A leucine on the face of a helix marks the middle of this site, with other nonpolar side chains beside it, charged residues around them and a short strand nearby. The target is a predicted nucleotidyltransferase from Cyclobacteriaceae, possibly just one domain of it, and the binder is a 75-residue minibinder. Every structure and every effect on binding described here comes from computation, not measurement.

Target sequence: MKTGLSKEVWNEITEVFEKFTKINQVILFGSRAMGNFREGSDIDLAVKGDHIVLKDLLDIEVALEDLELIYKIDLVDFNKINNPELQAHIDRVGMVVYSKKMNKIDTTSLKTS

Starting binder: MSVPEIARAIAASNDKKEITSLVHDFVMEGIRDGISDKRLERMLEGEVKKLPGKKARMIMKTFQIKIRIVERNLN

Structure prediction before any mutation:
């Protein structure tokens, strides 16, 4: 996977998303998904989840900013994209970089009981 | 709260979660009131100028993040 980002950077990013239970999937798009990025290119992420509102995106991006990475990380809510060209772009080149594990609820029950 | 009152509340807060929530409110109320992004920025800059530089930078970063979110998700 030629995104121009190290495994460490991806691990830090995905650890942030793990804290937000509304988020089911995160999809990389834009130049890093197409492989035509520059060293300082933004990280463009589309999020899929349950009842995502703009406050959720703000909270996630603030948490990502706290990582102090050199990259700008930009989030869009996939289910609220109104631009059909953007949606088609993500469908063509999008790369899933995070999926929520389904067993998080089961693990919590096992640990509690 | 009015837009100017929210701006003052942002500057007065010492809780990052509260600041983040107030910045969200500030931008959303500003849009509903027809206030441009540039004018919202100037209002908030005016309130945070007297704060320690690290806090002022954090507030303005949060504001810019919120503006970009609105641009990408409400268009």
């Amino acid at each position: 996977m030629k995104t121009g980002l190290s495994k460490e950077v991806w691990n830090e990013i995905t650890e942030v998303f793990e804290k937000f239970t509304k988020i089911n999937q995160v999809i990389l798009f834009g130049s890093r998904a197409m492989g035509n990025f520059r060293e300082g290119s933004d990280i463009d992420l589309a999020v899929k989840g349950d009842h995502i509102v703009l406050k959720d995106l703000l909270d996630i991006e603030v948490a990502l900013e706290d990582l102090e990475l050199i990259y700008k990380i930009d989030l869009v809510d996939f289910n609220k994209i109104n631009n059909p060209e953007l949606q088609a772009h993500i469908d063509r080149v999008g790369m899933v970089v995070y999926s929520k594990k389904m067993n998080k609820i089961d693990t919590t029950s096992l640990k509690t009981s | 709260m009015s837009v100017p009152e929210i701006a003052r509340a942002i500057a007065a807060s010492n809780d990052k979660k509260e600041i983040t929530s107030l910045v969200h409110d500030f931008v959303m109320e500003g849009i509903r009131d027809g206030i441009s992004d540039k004018r919202l920025e100037r209002m908030l800059e005016g309130e945070v100028k007297k704060l320690p530089g690290k806090k002022a930078r954090m507030i303005m970063k949060t504001f810019q993040i919120k503006i970009r979110i609105v641009e990408r998700n409400l268009n």

That central residue is the target's Leu58, and the binder faces it with helices 2 and 4. All edits are in the binder, and each mutant is compared with the parent, meaning the best design up to that point.

## Mutant 1: F26L

Phe26, in binder helix 2, makes no lasting contact with the target. Changing it to leucine is predicted to weaken binding. Leu26 is also out of contact, while the binder's Ile65 loses the target's Val62. Perhaps the ring supports the binder's own helical packing.

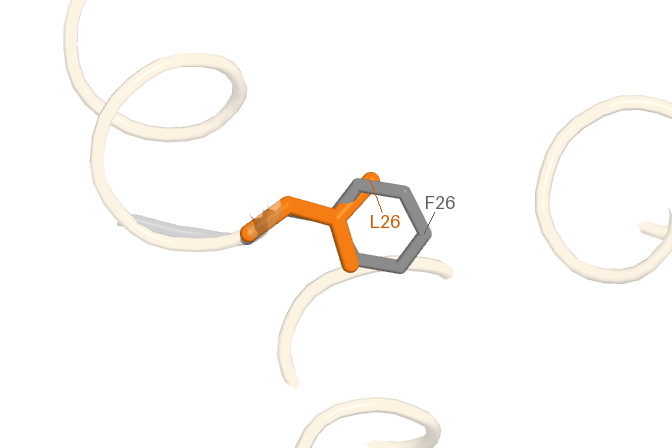
F26L, with no target residue near enough to draw; close-ups show old side chains in gray, new ones in orange and target residues in blue. In every panel, a dashed line is a polar contact in that particular model; the description keeps to bonds found in a majority of the models.

## Mutant 2: I69Y

Ile69, in binder helix 4, nestles against the target's Leu57, Leu58 and Glu61. Tyrosine here is predicted to weaken binding sharply. The complex cannot be modelled reliably, so there are no new contacts to read. A rigid ring with a polar tip probably fits poorly where the compact isoleucine sits.

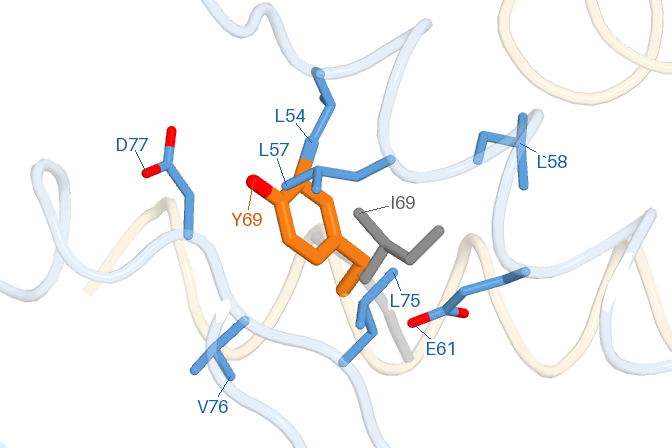
I69Y among target residues including Leu57, Leu58 and Glu61.

## Mutant 3: S21D

The binder's Ser21, in helix 2, only grazes the target's Lys55. With aspartate, predicted binding is essentially unchanged, and the edit is set aside. Asp21 forms a salt bridge with Lys55 but also lies near the target's Asp59, and the binder's Lys17 now sits close to Lys55. The like charges may cancel the benefit.

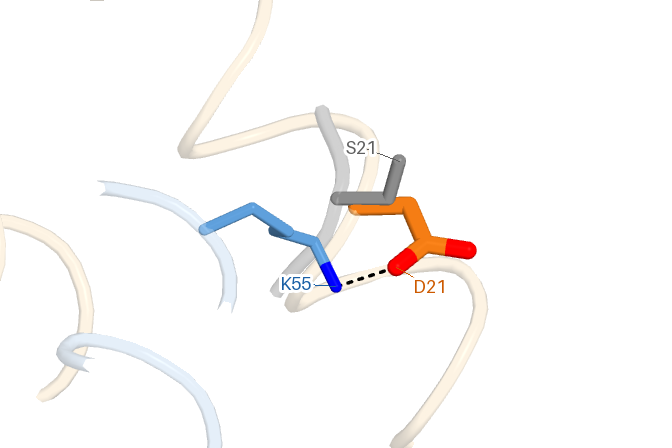
S21D beside the target's Lys55.

## Mutant 4: H24F+I69W

His24, in binder helix 2, rests against the target's Leu54 and Lys55, while Ile69 touches the target's Leu57, Leu58 and Glu61. Together these edits are predicted to weaken binding greatly. Again no trustworthy arrangement emerges. Given the tyrosine result, crowding by Trp69 is the natural suspect, and H24F cannot be judged separately.

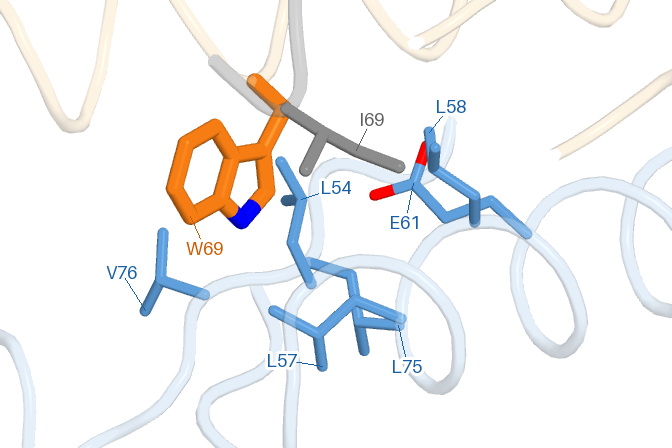
I69W with target residues including Leu54, Leu57, Leu58 and Glu61.

## Mutant 5: T20I

Thr20, in binder helix 2, leans on the target's Leu58. Isoleucine is predicted to strengthen binding, and this mutant becomes the parent. Ile20 keeps that contact and also reaches the target's Val62. Both side chains branch at the beta carbon, so the likely gain comes from trading a hydroxyl for more hydrocarbon against a nonpolar surface.

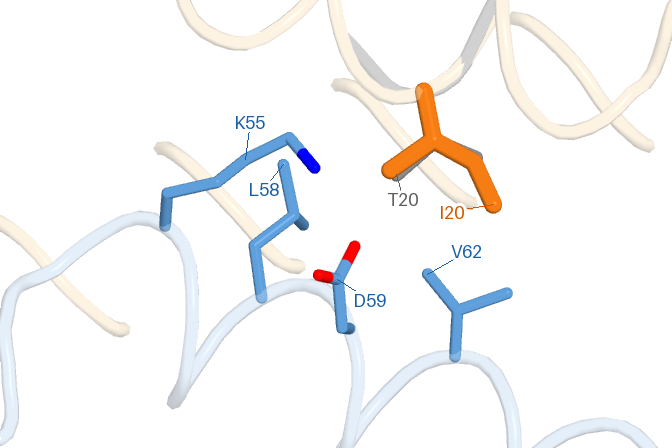
T20I near the target's Lys55, Leu58, Asp59 and Val62.

## Mutant 6: S21D+T62I

The binder's Ser21 brushes the target's Lys55, and Thr62, in helix 4, just reaches the target's Leu58 and Val62. The pair is predicted to strengthen binding substantially, so both edits are carried forward.

Ile62 settles against the target's Val62, and Asp21 again pairs with the target's Lys55 while lying near Asp59. Since S21D alone did little on the earlier parent, better nonpolar packing by Ile62 is the likelier explanation, although T62I is never tested alone.

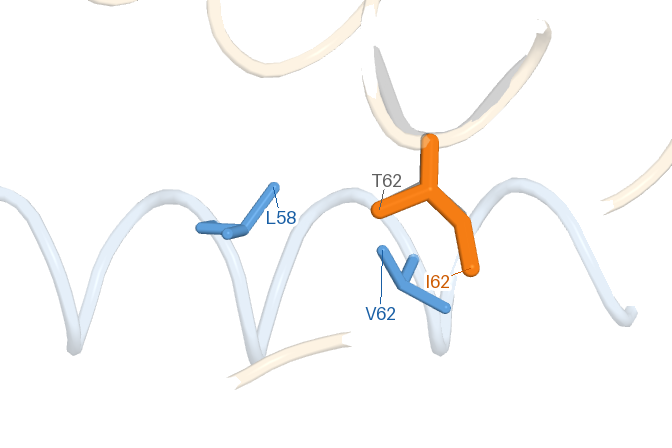
T62I facing the target's Leu58 and Val62.

## Mutant 7: G46D+E71R

Neither Gly46, in binder helix 3, nor Glu71, in helix 4, has a consistent partner on the target. Replacing both is predicted to weaken binding severely. The new residues have no partners either, so the contacts do not explain the loss. An effect on the binder's own fold is possible.

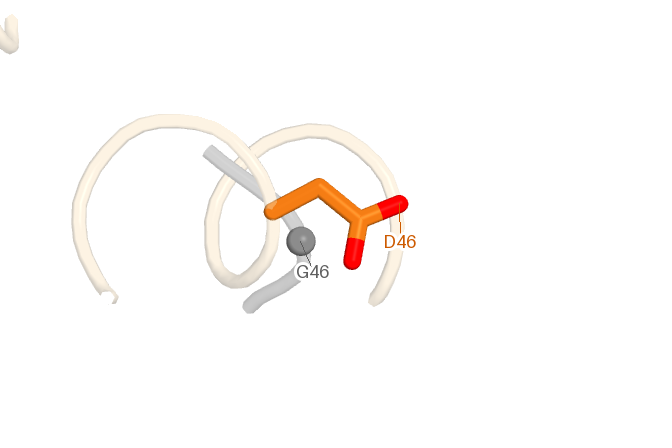
G46D, with no target residue close enough to show.

## Mutant 8: I20V+L74P

The binder's Ile20 covers the target's Leu58 and Val62, and Leu74, in the binder's tail, touches the target's Leu54. These edits leave predicted binding about where it was, and the parent stays. Val20 keeps both partners, Pro74 makes no contact, and the binder's Ile65 slips off Val62. A smaller branched residue seems adequate at position 20, and the tail contact looks dispensable.

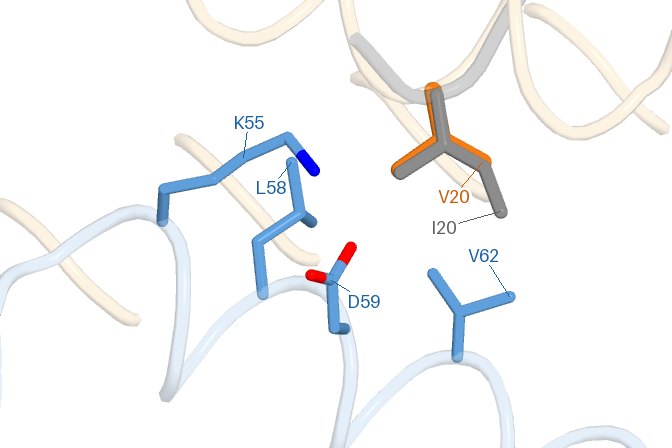
I20V near the target's Lys55, Leu58, Asp59 and Val62.

## Mutant 9: I20L+R68F

Ile20 sits against the target's Leu58 and Val62. In this parent, Arg68 of binder helix 4 lies near the target's Lys72, another positive charge. The double edit is predicted to weaken binding drastically, and the model gives no dependable placement for the binder. Leucine's different branching could fit badly, or phenylalanine could be unsuited to a charged neighborhood; either or both may be responsible.

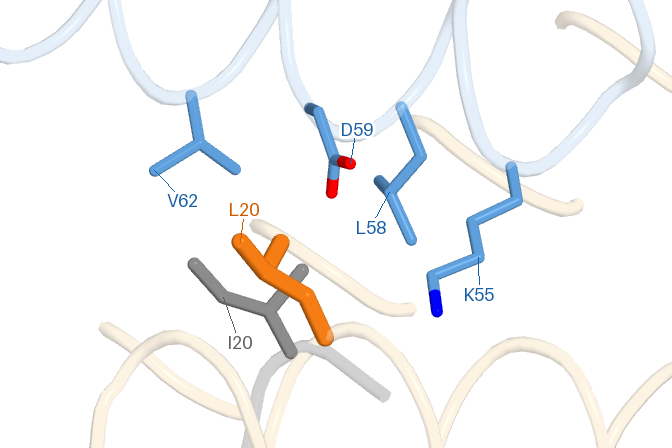
I20L with the target's Lys55, Leu58, Asp59 and Val62.

## Mutant 10: K50R

Lys50 lies in a binder loop and does not engage the target. Arginine makes no appreciable difference to predicted binding, so the parent is retained. Arg50 stays clear of the target too, and a swap that preserves charge away from the interface would be expected to do little.

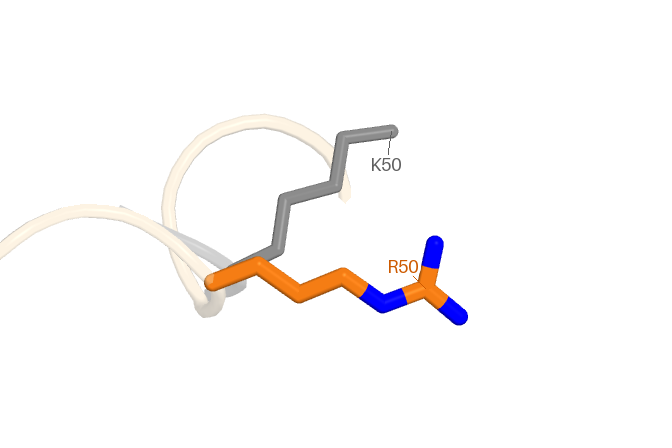
K50R, too far from the target for any of its residues to appear.

## Mutant 11: N14K+V23I+I31M

Asn14 is in a binder loop, and Val23 and Ile31 are in helix 2; none holds a contact with the target. Predicted binding stays level, and the edits are not kept. The replacements also stay off the interface, and the binder apparently accommodates them as a set.

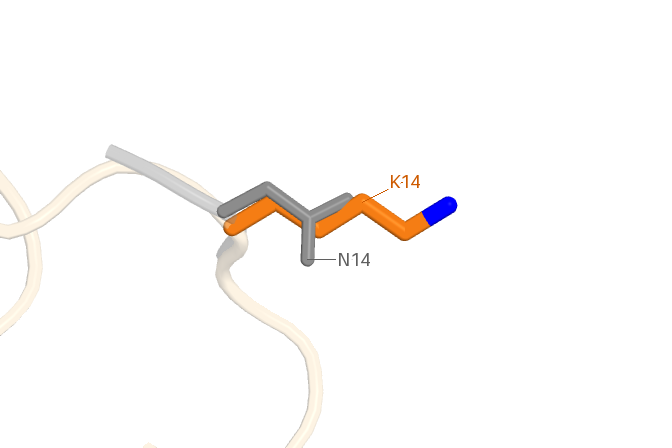
N14K, with no target residue within drawing range.

## Mutant 12: D21Y+R68T+N73L

The binder's Asp21 pairs with the target's Lys55, and Arg68 is near the target's Lys72. Asn73, at the end of binder helix 4, touches the target's Leu54 and Val76 and hydrogen bonds to the backbone of Leu75 and Asp77. This combination is predicted to weaken binding markedly.

The binder shifts. Tyr21 meets the target's Leu58 and hydrogen bonds to Asp59, Thr68 touches the target's Asp74, and Leu73 lies against the target's Val76, Lys80 and Ile81. Despite these and other new contacts, the binder's Ile20, His24 and Met28 lose the target's Leu58, Lys55 and Leu54, respectively. Leucine's side chain cannot hydrogen bond, so losing the Asn73 anchor may contribute to the slide.

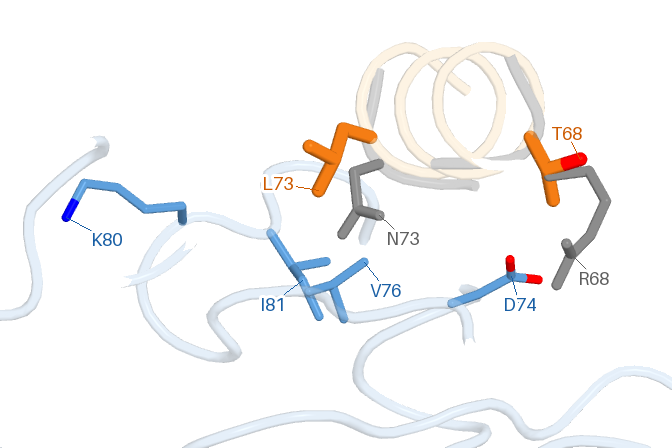
N73L and R68T near the target's Asp74, Val76, Lys80 and Ile81, with the old binder laid onto the new pose.

## Mutant 13: I69L+R72W+N73G

All three positions are in binder helix 4. Ile69 touches the target's Leu57, Leu58 and Glu61; Arg72 lies along the target's Asp74 and Val76, forming a salt bridge with the former; and Asn73 bonds to the target's strand. The edits are predicted to weaken binding by a wide margin.

Leu69 keeps only the target's leucines, Trp72 keeps only Val76, and Gly73 touches nothing. The binder's Arg68 picks up Asp74, but its Ile65 and Leu74 lose contacts. Removing the salt bridge and hydrogen bonds together plausibly loosens this end of the helix, though no single edit can be blamed.

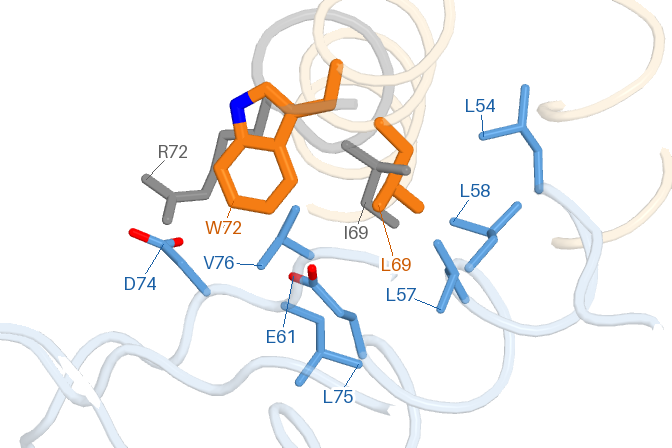
R72W and I69L with target residues including Leu57, Leu58, Glu61, Asp74 and Val76.

## Mutant 14: K61R+N73L

Lys61, in binder helix 4, forms a salt bridge with the target's Glu65, and Asn73 grips the backbone of the target's Leu75 and Asp77. These edits are predicted to weaken binding. Arg61 preserves the bridge, whereas Leu73 retains only the target's Leu54, and the binder's Arg72 and Leu74 lose packing contacts. The missing hydrogen bonds are the more probable cause, since exposed backbone needs a polar partner.

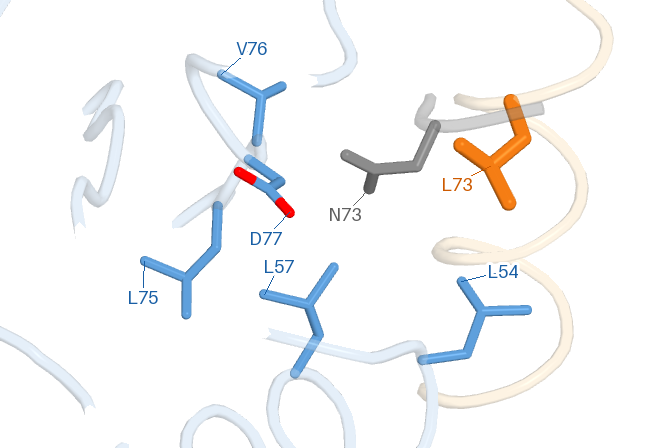
N73L beside the target's Leu54, Leu57, Leu75, Val76 and Asp77.

## Mutant 15: K61R+R68D+R72L

The binder's Lys61 and Arg72 pair with the target's Glu65 and Asp74, respectively, while Arg68 sits near the target's Lys72. The trio is predicted to weaken binding considerably. Arg61 keeps its bridge and Asp68 gains one with Lys72, but Leu72 can only rest against Asp74. Turning a repulsion into an attraction is apparently not enough, perhaps because the target's Asp74 is left without a positive partner.

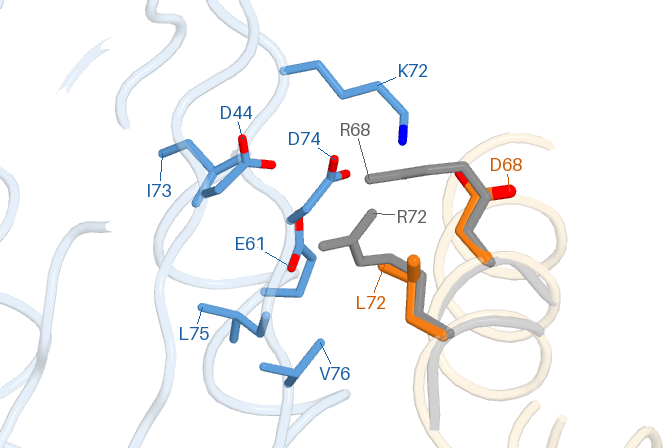
R72L and R68D with target residues including Lys72, Asp74 and Val76.

## Mutant 16: K66V+L74K

Lys66, in binder helix 4, lies against the target's Leu58, and the binder's Leu74 touches Leu54. Here the edits are predicted to weaken binding heavily.

Val66 still meets Leu58 and Lys74 has no partner. Elsewhere, the binder's Ile20 leaves Leu58, His24 trades Lys55 for Leu58, Ile69 gains Leu54, and Asn75 forms a backbone hydrogen bond to the target's Asn82. Losing the Leu74 contact was tolerated in mutant 8, so the short valine or the new charge in the tail may be what unsettles the packing.

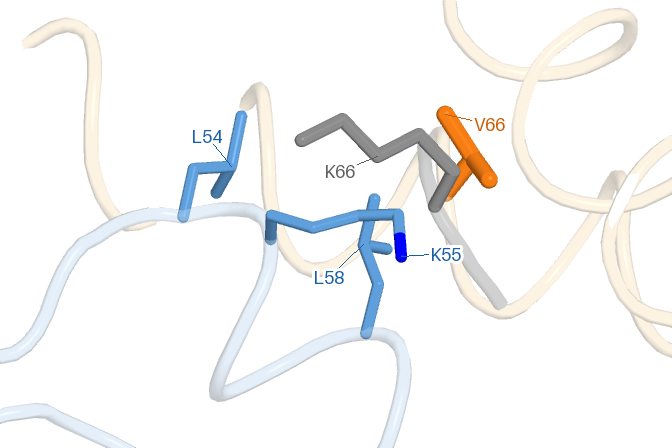
K66V near the target's Leu54, Lys55 and Leu58.

## Mutant 17: K50R+K66F+V70L

The binder's Lys66 touches the target's Leu58, while Lys50 in the loop and Val70 in helix 4 make no sustained contact. This set is predicted to strengthen binding, and all three edits pass into the new parent.

Phe66 spans the target's Leu54 and Leu58, and Leu70 reaches Leu54, which the binder's His24 and Leu74 no longer touch. Arg50 remains out of contact and was neutral alone. The gain therefore probably reflects better nonpolar coverage from Phe66, Leu70 or both.

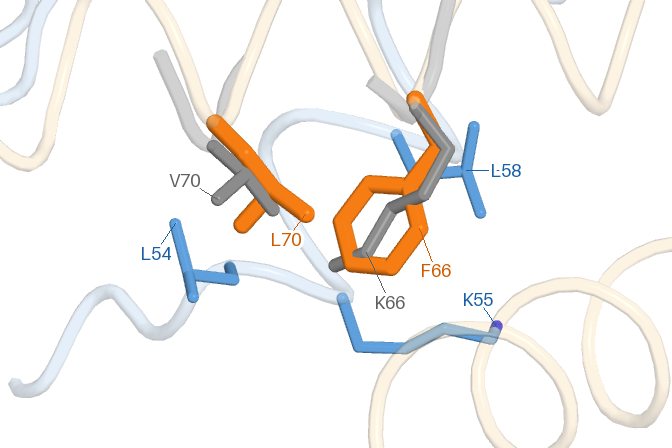
K66F and V70L facing the target's Leu54, Lys55 and Leu58.

## Mutant 18: R68K

In the current parent, the binder's Arg68 forms a salt bridge with the target's Asp74. Lysine leaves predicted binding much the same and is not adopted. Lys68 has no regular partner, suggesting that this bridge adds little, possibly because the binder's Arg72 already pairs with the same aspartate.

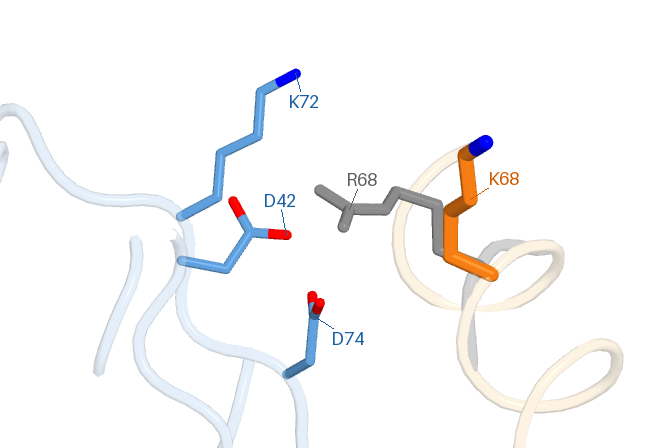
R68K near the target's Asp42, Lys72 and Asp74.

## Mutant 19: I69T+R72Y

The binder's Ile69 touches the target's Leu57, Leu58 and Glu61, and Arg72 bridges to the target's Asp74. Changing both is predicted to weaken binding. Thr69 keeps only Leu57, and Tyr72 offers Asp74 a hydrogen bond in place of a charge. The binder's Arg68 gains a bridge to the target's Asp42, and Asn73 reaches Leu57, but these seem not to offset the thinner packing and lost ion pair.

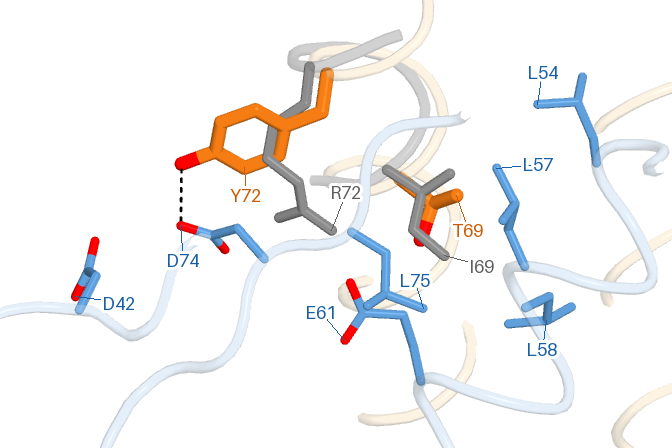
R72Y and I69T with target residues including Leu57, Leu58, Glu61 and Asp74.

## What this target wants

The best design is mutant 17, carrying T20I+S21D+K50R+T62I+K66F+V70L. Its interface is modelled with confidence, and it is predicted to bind much more strongly than the starting binder.

Final binder: MSVPEIARAIAASNDKKEIIDLVHDFVMEGIRDGISDKRLERMLEGEVKRLPGKKARMIMKIFQIFIRILERNLN

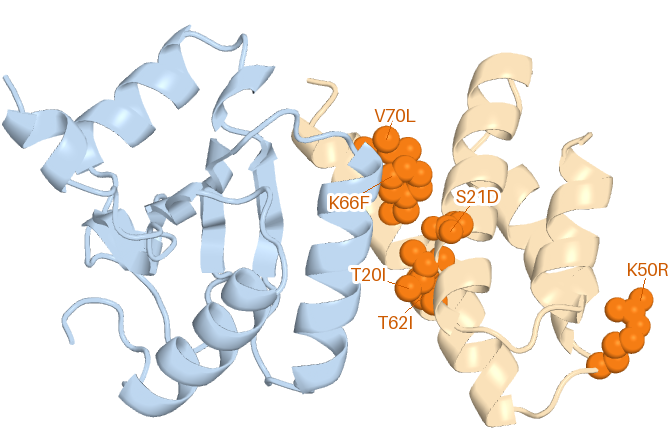
The final complex, with the target in pale blue, the binder in pale orange and side chains that differ from the start as orange spheres.

The predictions favor close nonpolar coverage of the target's Leu54, Leu57, Leu58 and Val62. On the binder, that means isoleucine or perhaps valine at 20, isoleucine at 62, and phenylalanine at 66 together with leucine at 70, alongside the original Met28 and Ile65. Position 69 appears to need a close fit, as every mutant replacing its isoleucine fares worse, although only tyrosine is tested alone.

At the target's strand, the predictions favor keeping the binder's Asn73 for backbone hydrogen bonds and Arg72 for the charge on the target's Asp74, with the caveat that both are changed only in combinations. Other salt bridges look less valuable: neither adding one at binder position 21 nor removing one at 68 moves predicted binding appreciably.

The changes to avoid, on these predictions, are aromatic rings at 69 and uncharged replacements at 72, along with residues at 73 that cannot hydrogen bond. Positions away from the interface also deserve care, since F26L and G46D+E71R are predicted to weaken binding without touching the target.